# Reworking a nanobody against bacterial asparaginase, swap by swap

The surface in question belongs to a bacterial asparaginase, and the modelled sequence may be only one domain of it. The nanobody covers a patch built mostly from helices. One stretch carries the target's Leu56 and Asp60; another carries Val91, Glu94, Arg95 and Arg98, with Thr88 just before it. Around the edge lie Pro153, Gly154, Arg159, Ala167 and Asp168. So the patch mixes a few greasy spots with a lot of charge of both signs.

Structures and binding effects alike are computed here, not measured, and any of them may be mistaken.

Target, asparaginase: MRNVELITTGGTIEKTYDEALGRLTNAGSIVARMLSRLRLESTRVHVRELMSKDSLDLTDDDRALIVRAVRSAAGLSDAVVILHGTDTLTVTGERILRDVPDIRVPVVLTGAMRPFEMKRSDALQNLTEALLASSFIAPGVYVAGHGRVLPFPGVVKDRKRQTFVRADEVEA

Starting nanobody: QVQLVESGGGLVQPRGSLRLSCAASGFISSIFTMSWYRQAPGKEREMVSTIYFDDNGANYSDSVKGRFTISRDNAKNTVYLHMNSLKPEDTAVYYCNANAEGDNPWGQGTQVTVSS

A model of the two together, with the target as the first chain:
């Protein structure tokens, strides 16, 4: 039995439609609903709801909290998966790489461009890919999604394509 | 939006020193990190160093640790790469990159050539 710590921080992957406000919010935990859709053989997922923020609203203290949670989880789990808003995901990934240099398990960040409740959402795809990738990649910091697993450092968000790429894939 | 302009590249002898500058303009308050990358002919672009705007902390690739220092002058909105103990293998085009709110701009690049 493989144990994965799933740290949730917010972002579009966790947003749900709030009928009272008529808009998408990070008002609740969608993660349990996403996990209920998955058949996970030989994998136990422990969910840690660390925060619920748009990644553009993350402060330095918030990222420090994420780093501490990763350090703790890496000592107790076989892998760490982080649900994170995509706009500043690479900032957090680089900071984990800097501040946890002796990481002994895979740490995989993922997020979504479209919330889970929308048709053709990438949320469930990216969560699934991150969980699967964490079973076979070497210790390190990665982003997973849209059919790719990319190691830090040198990952950037291509805002035109709305996906993550290696830095050398973006024209200077 | 954020615009980046590199300067300070040039020809330098082995074991010499050089300082690169990356001047940022536009929506500077939106920047989370700035990084230096480099690309030698026939090689992939690689990260050299990143500075975090929140605490001015820095990260370095193993190939440059102890020789290069990244720093920031908040008053001038400029990030510097101080390169010491330069080697022929440091020869590359050096690019500045920012991770900013809604924007990931690159500079035009500046050539650094370390004579053999």
């Amino acid at each position: 039995m493989r144990n994965v710590e799933l740290i949730t921080t917010g972002g579009t992957i966790e947003k749900t439609y709030d009928e009272a406000l008529g808009r998408l919010t990070n008002a609740g935990s969608i993660v349990a609903r996403m996990l209920s859709r998955l058949r996970l053989e030989s994998t136990r997922v422990h969910v840690r709801e660390l925060m619920s923020k748009d990644s553009l609203d993350l402060t330095d203290d918030d990222r420090a909290l994420i780093v501490r949670a990763v350090r703790s989880a890496a000592g107790l789990s076989d892998a760490v998966v982080i649900l994170h808003g995509t706009d500043t995901l690479t900032v957090t990934g680089e900071r984990i790489l800097r501040d946890v240099p002796d990481i002994r398990v895979p740490v995989v960040l993922t997020g979504a461009m479209r919330p889970f409740e929308m048709k053709r959402s990438d949320a469930l795809q990216n969560l699934t890919e991150a969980l699967l990738a964490s079973s076979f990649i070497a210790p390190g910091v990665y982003v997973a999604g849209h059919g790719r697993v990319l190691p830090f450092p040198g990952v950037v968000k291509d805002r035109k394509r709305q996906t993550f790429v290696r830095a050398d894939e973006v024209e200077a | 939006q954020v615009q980046l302009v590199e300067s300070g590249g040039g020809l330098v002898q082995p074991r010499g020193s050089l300082r690169l500058s990356c001047a940022a303009s536009g929506f500077i308050s939106s920047i989370f990190t700035m990084s230096w990358y480099r690309q030698a002919p026939g090689k992939e672009r690689e990260m050299v160093s990143t500075i975090y705007f929140d605490d001015n902390g820095a990260n370095y690739s193993d190939s440059v640790k102890g020789r290069f220092t990244i720093s920031r002058d908040n008053a001038k909105n400029t990030v510097y790469l101080h390169m010491n103990s330069l080697k022929p293998e440091d020869t590359a085009v050096y690019y500045c990159n920012a991770n900013a709110e809604g924007d990931n701009p690159w500079g035009q690049g500046t050539q650094v050539t370390v004579s053999s």

Binder residues are numbered straight along the chain, not by an antibody scheme. In the starting model, the binder's Phe32 packed on the target's Thr88 and Val91, while Tyr52 lay across Glu94, Arg95 and Arg98. Asp54 and Asp55 formed salt bridges with Arg95 and Arg98. Framework residues Tyr37, Arg45, Met47 and Trp106 held the edge around Pro153, Gly154, Ala167 and Asp168. Each round below was compared with the working design of the moment.

## Round 1: asparagine 59 to arginine, alanine 100 to lysine

The binder's Asn59, in CDR2, packed on the target's Arg98. Ala100, in CDR3, only grazed the target's Arg159. This round made both residues long and positively charged.

The pair underperformed the starting design in silico, so the start remained the working design. The model offered no placement reliable enough to read new contacts from. A likely reason is charge: each swap put a positive group near a target arginine.

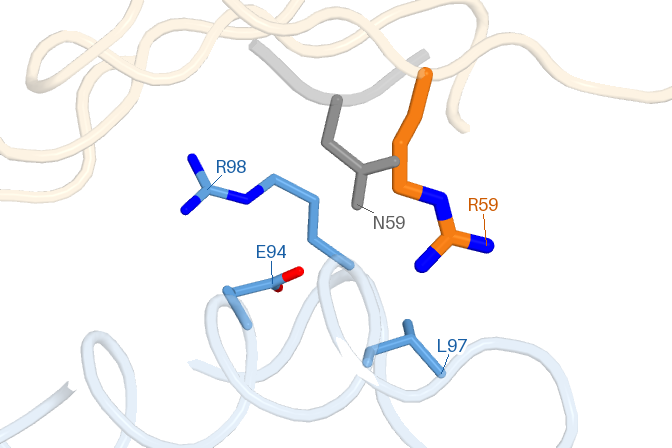
Asparagine 59 to arginine, with the old side chain in gray, the new one in orange and the target's Glu94, Leu97 and Arg98 in blue. Here and below, any dashes link polar atoms that lie close in one sampled model; only those that persist from model to model count as bonds in the text.

## Round 2: asparagine 104 to leucine

Asn104 sits late in CDR3, where it lightly touched the target's Lys157 and Arg159. Leucine is of similar size but has no polar group.

Predicted binding was reduced, and the swap was dropped. The new interface could not be modelled with confidence. Leucine had nothing polar to offer two charged neighbors, which may be why it suited the spot less well.

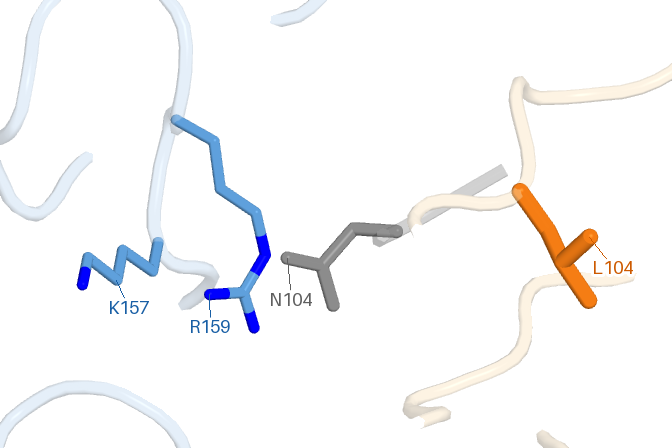
Asparagine 104 to leucine, laid onto the earlier design's pose, near the target's Lys157 and Arg159.

## Round 3: threonine 33 to methionine

Thr33, in CDR1, made marginal contact with the target's Val91. Methionine is longer, more flexible and more hydrophobic.

The predicted effect was negative, and threonine stayed. With no trustworthy pose for the variant, the contacts don't explain the result; a hydrophobic side chain beside a valine is not an obvious mismatch.

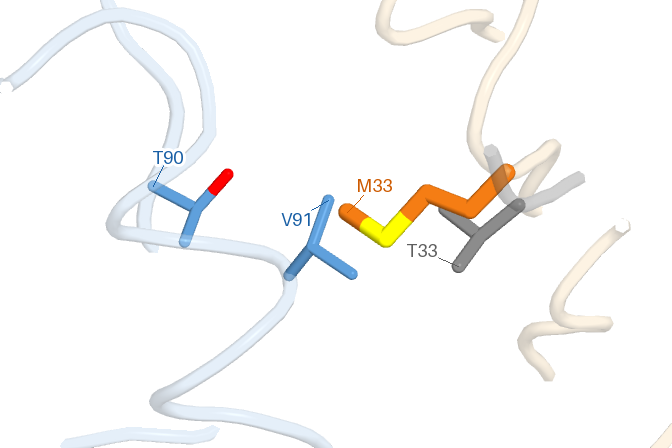
Threonine 33 to methionine, beside the target's Thr90 and Val91.

## Round 4: asparagine 97 to aspartate, asparagine 104 to valine

Two CDR3 asparagines changed together. Asn97 brushed the target's Val156, and Asn104 again lay by Lys157 and Arg159. One swap added a negative charge; the other removed a polar group.

This double variant also underperformed in silico, leaving the start as the working design. Its contacts could not be resolved dependably. The loss of polarity at 104 may have hurt, as leucine there did worse on its own, but the share due to Asp97 is unknown.

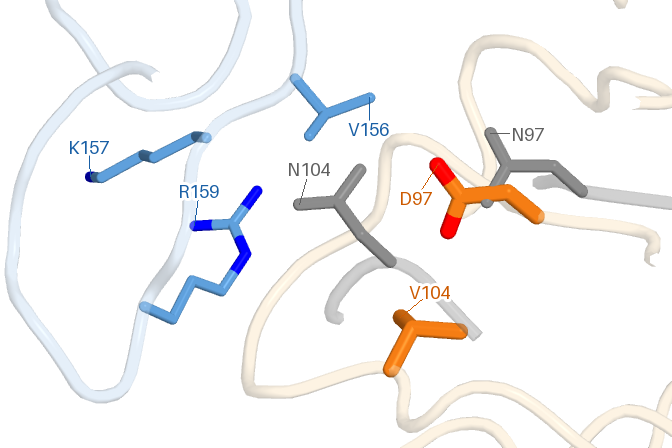
Asparagine 104 to valine and asparagine 97 to aspartate, with the target's Val156, Lys157 and Arg159.

## Round 5: asparagine 59 to glutamate, aspartate 103 to tryptophan

Asn59 came up again, this time receiving a negative charge opposite the target's Arg98. In CDR3, Asp103, which stood at the fringe of Arg159, became a large aromatic residue.

Predicted binding fell, and neither swap was kept. No dependable pose emerged, so a Glu59–Arg98 pairing could not be confirmed. Tryptophan did remove a negative charge near Arg159, a plausible cost, but the two effects cannot be separated.

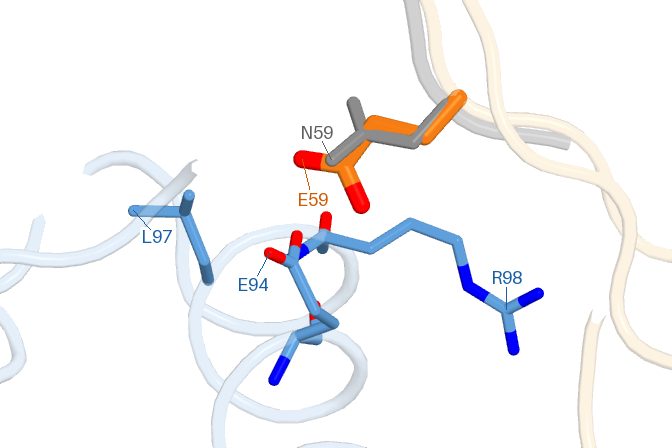
Asparagine 59 to glutamate, laid onto the earlier design's pose, near the target's Glu94, Leu97 and Arg98.

## Round 6: isoleucine 28 to threonine, tyrosine 52 to phenylalanine

Ile28, in CDR1, had no steady contact with the target. Tyr52, in CDR2, was much busier: it packed on the target's Glu94, Arg95 and Arg98, and its side chain hydrogen-bonded to the backbone of Glu94. Phenylalanine keeps the ring but gives up the hydroxyl, and with it that bond.

In silico, this variant outperformed the start by a wide margin, and both swaps were carried forward. Phe52 kept its three packing partners and added the target's Val91, while the binder's Trp106 gained packing on Val170. The less polar ring may suit Val91 better. Thr28 still touched nothing steadily, but the swaps were never tested apart, so the credit stays shared.

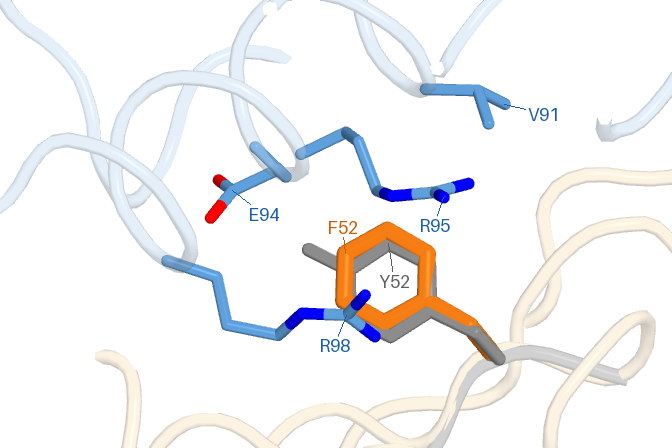
Tyrosine 52 to phenylalanine, against the target's Val91, Glu94, Arg95 and Arg98.

## Round 7: phenylalanine 32 to isoleucine, alanine 58 to tyrosine

In the new working design, the binder's Phe32 packed on the target's Leu56, Thr88 and Val91. Ala58, in CDR2, only skirted Arg98. The round replaced an aromatic ring with a smaller aliphatic chain and put a bulky ring where a methyl had been.

Predicted binding dropped sharply, and the working design did not change. The model could not settle on an interface. Isoleucine offers less surface to cover three target residues, which may have contributed, though Tyr58 could equally be to blame.

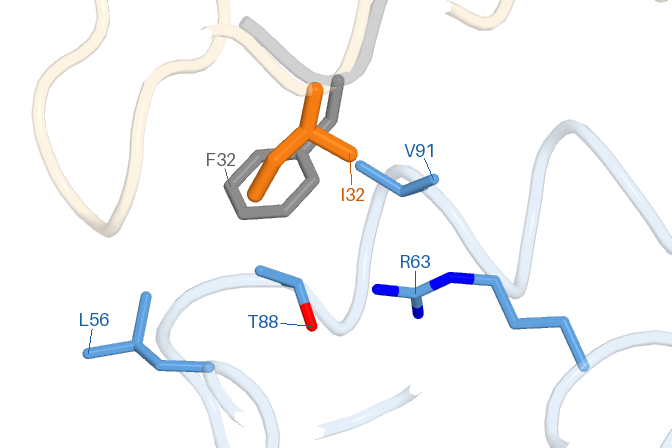
Phenylalanine 32 to isoleucine, with the target's Leu56, Arg63, Thr88 and Val91.

## Round 8: asparagine 99 to valine, glycine 102 to aspartate

Both positions are in CDR3. Asn99 hydrogen-bonded to the target's Thr90 and packed on Val91. Gly102 just reached Arg159. Valine would forfeit the hydrogen bond, and aspartate would bring a negative charge near an arginine.

The predicted effect was positive, and both swaps joined the working design. Val99 still packed on Val91, and Asp102 stayed at the margin of Arg159. The backbone of Ala100 now hydrogen-bonded to Arg159. A hydrophobic match at Val91 and opposite charges at Arg159 both make sense, but nothing here tells them apart.

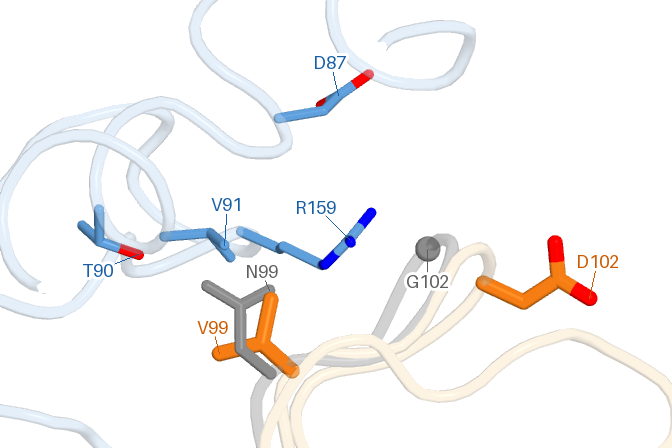
Asparagine 99 to valine and glycine 102 to aspartate, near the target's Asp87, Thr90, Val91 and Arg159.

## Round 9: glutamate 101 to arginine

Glu101, in CDR3, packed on the target's Leu56, and its backbone hydrogen-bonded to Arg159. The swap reversed the side chain's charge.

Arginine outperformed glutamate in silico and was carried forward. The packing on Leu56 and the backbone bond to Arg159 both survived, and the new side chain added a hydrogen bond to the backbone of Leu56. As this was a single swap, the predicted gain belongs to position 101, and that extra bond is its likeliest source.

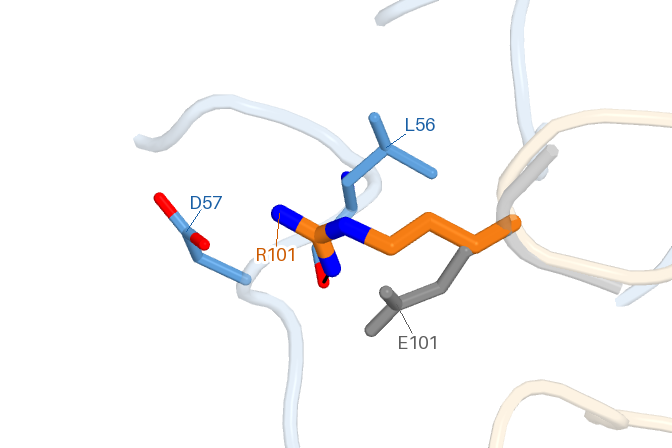
Glutamate 101 to arginine, beside the target's Leu56 and Asp57.

## Round 10: glycine 57 to serine

Gly57, in CDR2, lay at the edge of the target's Arg98. Serine adds only a small polar side chain.

The variant fell far behind the working design in silico and was set aside. Yet Ser57 hydrogen-bonded to Arg98 and packed on it, more contact than glycine had made. The listed contacts therefore don't account for the drop; perhaps even a small side chain is too much at this spot.

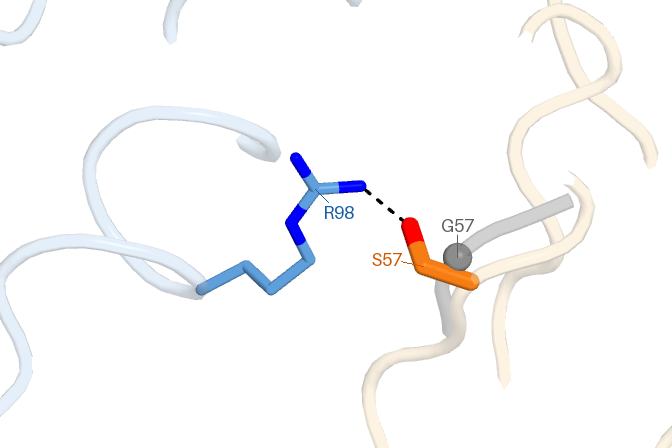
Glycine 57 to serine, next to the target's Arg98.

## Round 11: phenylalanine 32 to tryptophan, arginine 101 to valine

Phe32 still packed on the target's Leu56, Thr88 and Val91. Arg101 was the residue gained in round 9, with its side chain on Leu56 and its backbone bonded to Arg159. One swap enlarged an aromatic ring; the other replaced a long charged chain with a short greasy one.

Predicted binding was much reduced, and neither swap was adopted. Trp32 kept all three of Phe32's contacts. Val101 kept only the backbone bond to Arg159, losing both the packing on Leu56 and the bond to its backbone. Those losses may explain the result, though tryptophan cannot be cleared.

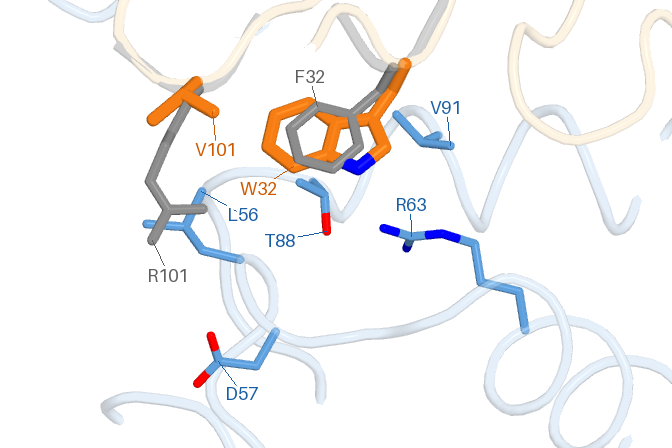
Phenylalanine 32 to tryptophan and arginine 101 to valine, with the target's Leu56, Asp57, Arg63, Thr88 and Val91.

## Round 12: threonine 33 to leucine

By now Thr33 packed on the target's Val91. Leucine would make that contact more hydrophobic.

Predicted binding was essentially unchanged, and the working design kept its threonine. Leu33 packed on Val91 as well, but the neighboring Phe52 lost its own contact with that residue. One contact may simply have been traded for another.

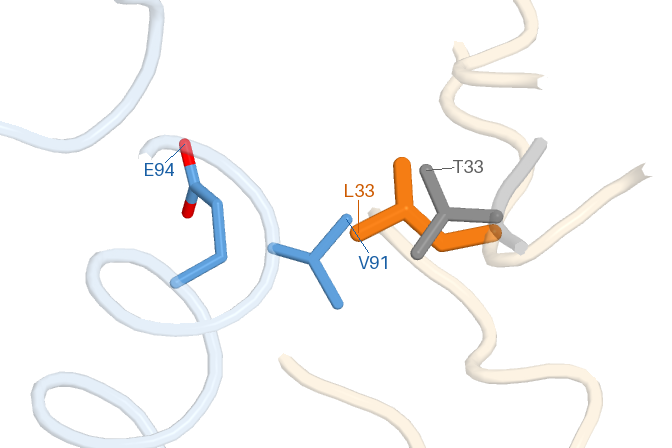
Threonine 33 to leucine, near the target's Val91 and Glu94.

## Round 13: alanine 100 to threonine

Ala100 touched the target through its backbone, which hydrogen-bonded to Arg159. Threonine adds a little bulk and a hydroxyl.

The two versions came out about level in silico, so alanine stayed. The backbone bond persisted, and the new side chain found no partner on the target, which fits the lack of any clear effect.

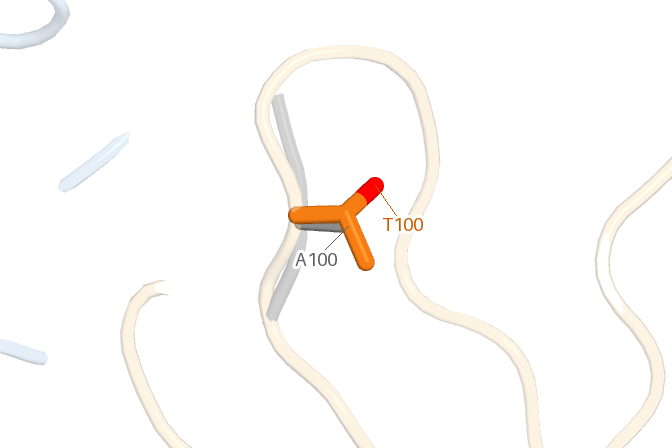
Alanine 100 to threonine, where no target residue lies close enough to be drawn.

## Round 14: threonine 33 to valine, asparagine 59 to glutamate

Thr33 packed on the target's Val91, and Asn59 on Arg98. Valine is close to threonine in size but lacks the hydroxyl; glutamate at 59 returned in the improved background.

The predicted effect was strongly negative, and the working design stood. No usable pose came with it. Glu59 had now been part of two losing pairs despite its attractive charge for Arg98, so charge alone is a poor guide there. Its exact share remains unproven.

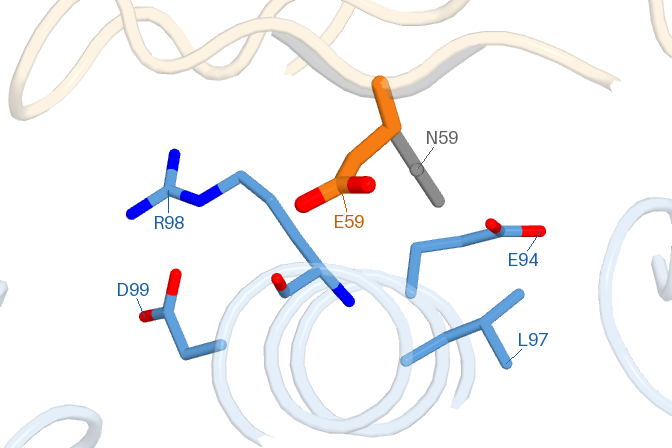
Asparagine 59 to glutamate, laid onto the earlier design's pose, near the target's Glu94, Leu97, Arg98 and Asp99.

## Round 15: phenylalanine 52 to aspartate, asparagine 104 to aspartate

Phe52 packed on the target's Val91, Glu94, Arg95 and Arg98. Asn104 had settled in more firmly than at the start, hydrogen-bonding to Arg159 and packing on it. Both became negatively charged.

This pair trailed the working design badly in silico and was rejected, again without a credible interface. Asp52 would give up the aromatic surface and put a negative charge near Glu94, a probable penalty, but the effect of Asp104 cannot be split off.

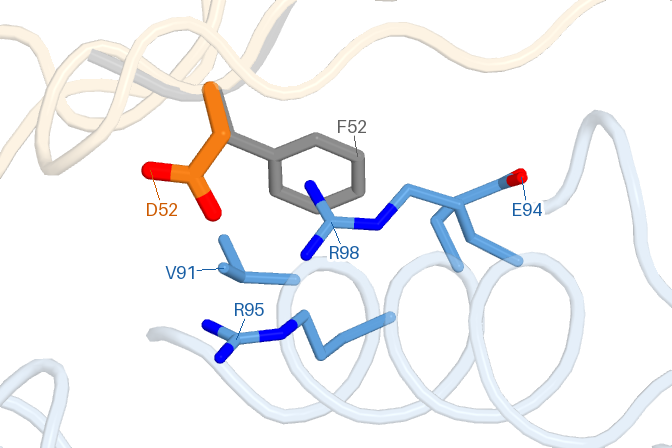
Phenylalanine 52 to aspartate, laid onto the earlier design's pose, with the target's Val91, Glu94, Arg95 and Arg98.

## Round 16: phenylalanine 52 to aspartate, aspartate 102 to tyrosine

Aspartate was tried again in place of Phe52 and its four packing partners. Asp102, still at the fringe of the target's Arg159, became tyrosine.

Again the prediction was far worse, and nothing was carried forward. The binder was modelled in a different pose, with Asp52 in a salt bridge to the target's Arg114, and Tyr102 packing on Leu56 and hydrogen-bonding to Asp87. Loss of the aromatic anchor at 52 may have favored the shift, and the new contacts did not make up for it.

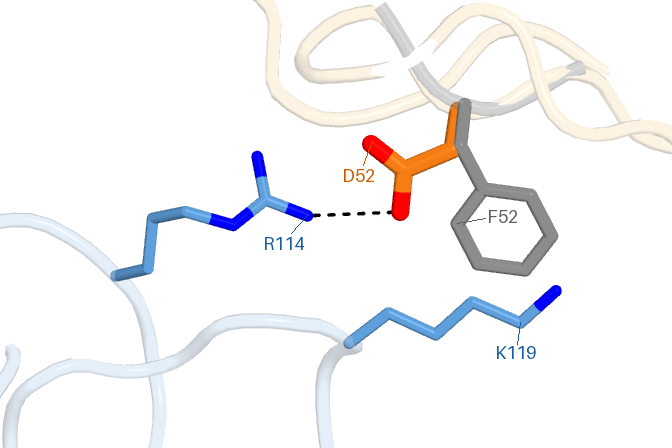
Phenylalanine 52 to aspartate, with the old binder laid onto the new pose, near the target's Arg114 and Lys119.

## Round 17: alanine 58 to tryptophan, aspartate 103 to tyrosine

Ala58 skirted the target's Arg98, and Asp103 did the same at Arg159. Both were exchanged for large aromatic residues.

Predicted binding was reduced, and the working design was kept. Trp58 and Tyr103 made no more than the same fringe contacts, while Phe52 lost its packing on Val91. The added bulk may have disturbed that neighbor without earning anything in return, though which swap did so is unclear.

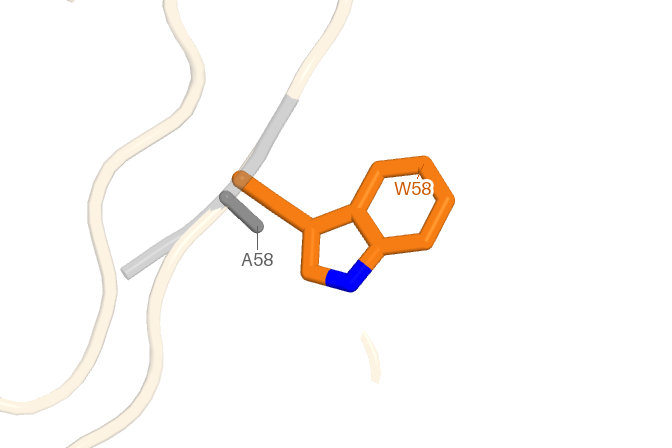
Alanine 58 to tryptophan, where no target residue lies close enough to be drawn.

## The design that came out ahead

The best prediction overall was the working design set in round 9. It carries isoleucine 28 to threonine, tyrosine 52 to phenylalanine, asparagine 99 to valine, glutamate 101 to arginine and glycine 102 to aspartate. It is predicted to bind far better than the start, through a confidently modelled interface.

Final nanobody: QVQLVESGGGLVQPRGSLRLSCAASGFTSSIFTMSWYRQAPGKEREMVSTIFFDDNGANYSDSVKGRFTISRDNAKNTVYLHMNSLKPEDTAVYYCNAVARDDNPWGQGTQVTVSS

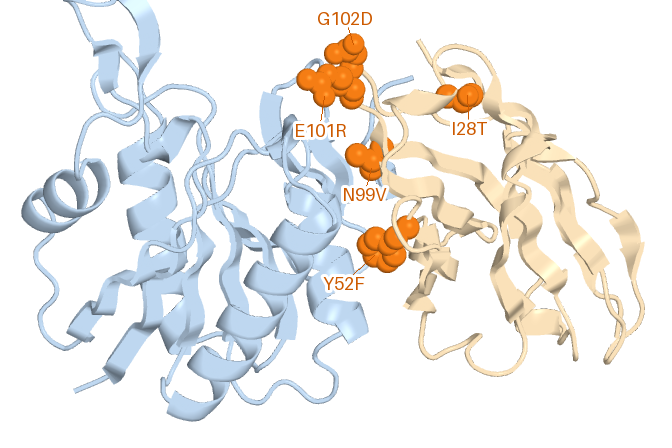
The whole final complex, with the target in pale blue, the binder in pale orange and the side chains that differ from the start as orange spheres.

## What this target wants from a binder

The predictions favor an aromatic, hydrophobic center. Phe32 covers the target's Leu56, Thr88 and Val91, and Phe52 spans Val91, Glu94, Arg95 and Arg98. Aspartate at 52 failed in both pairings. Isoleucine and tryptophan at 32 also lost, but always with a partner swap, so phenylalanine is the safer choice rather than a proven need. Val99 adds to the greasy contact at Val91, and Thr33 tolerated leucine but not methionine, in different backgrounds.

Around that center, polar and charged side chains need a specific partner. Arg101 has the clearest case, since its side chain reaches the backbone of Leu56. Asn104 suits Arg159: leucine alone did worse there, and valine and aspartate lost in pairs. Asp55 forms a salt bridge with Arg98, and on the framework side Glu44 pairs with Arg166, while Tyr37, Arg45, Met47 and Trp106 hold the edge.

Near Arg98, the predictions favor restraint: glycine at 57, alanine at 58 and a neutral asparagine at 59. Serine at 57 was costly by itself, while the larger residues at 58 and the charged ones at 59 lost only in combinations. Asp103 is likewise best left alone, as both aromatic replacements were in losing pairs. The broader caution is that a new contact is not always a gain: Ser57 won a hydrogen bond and fell far behind, while Phe52 arrived with the loss of one and a large predicted improvement.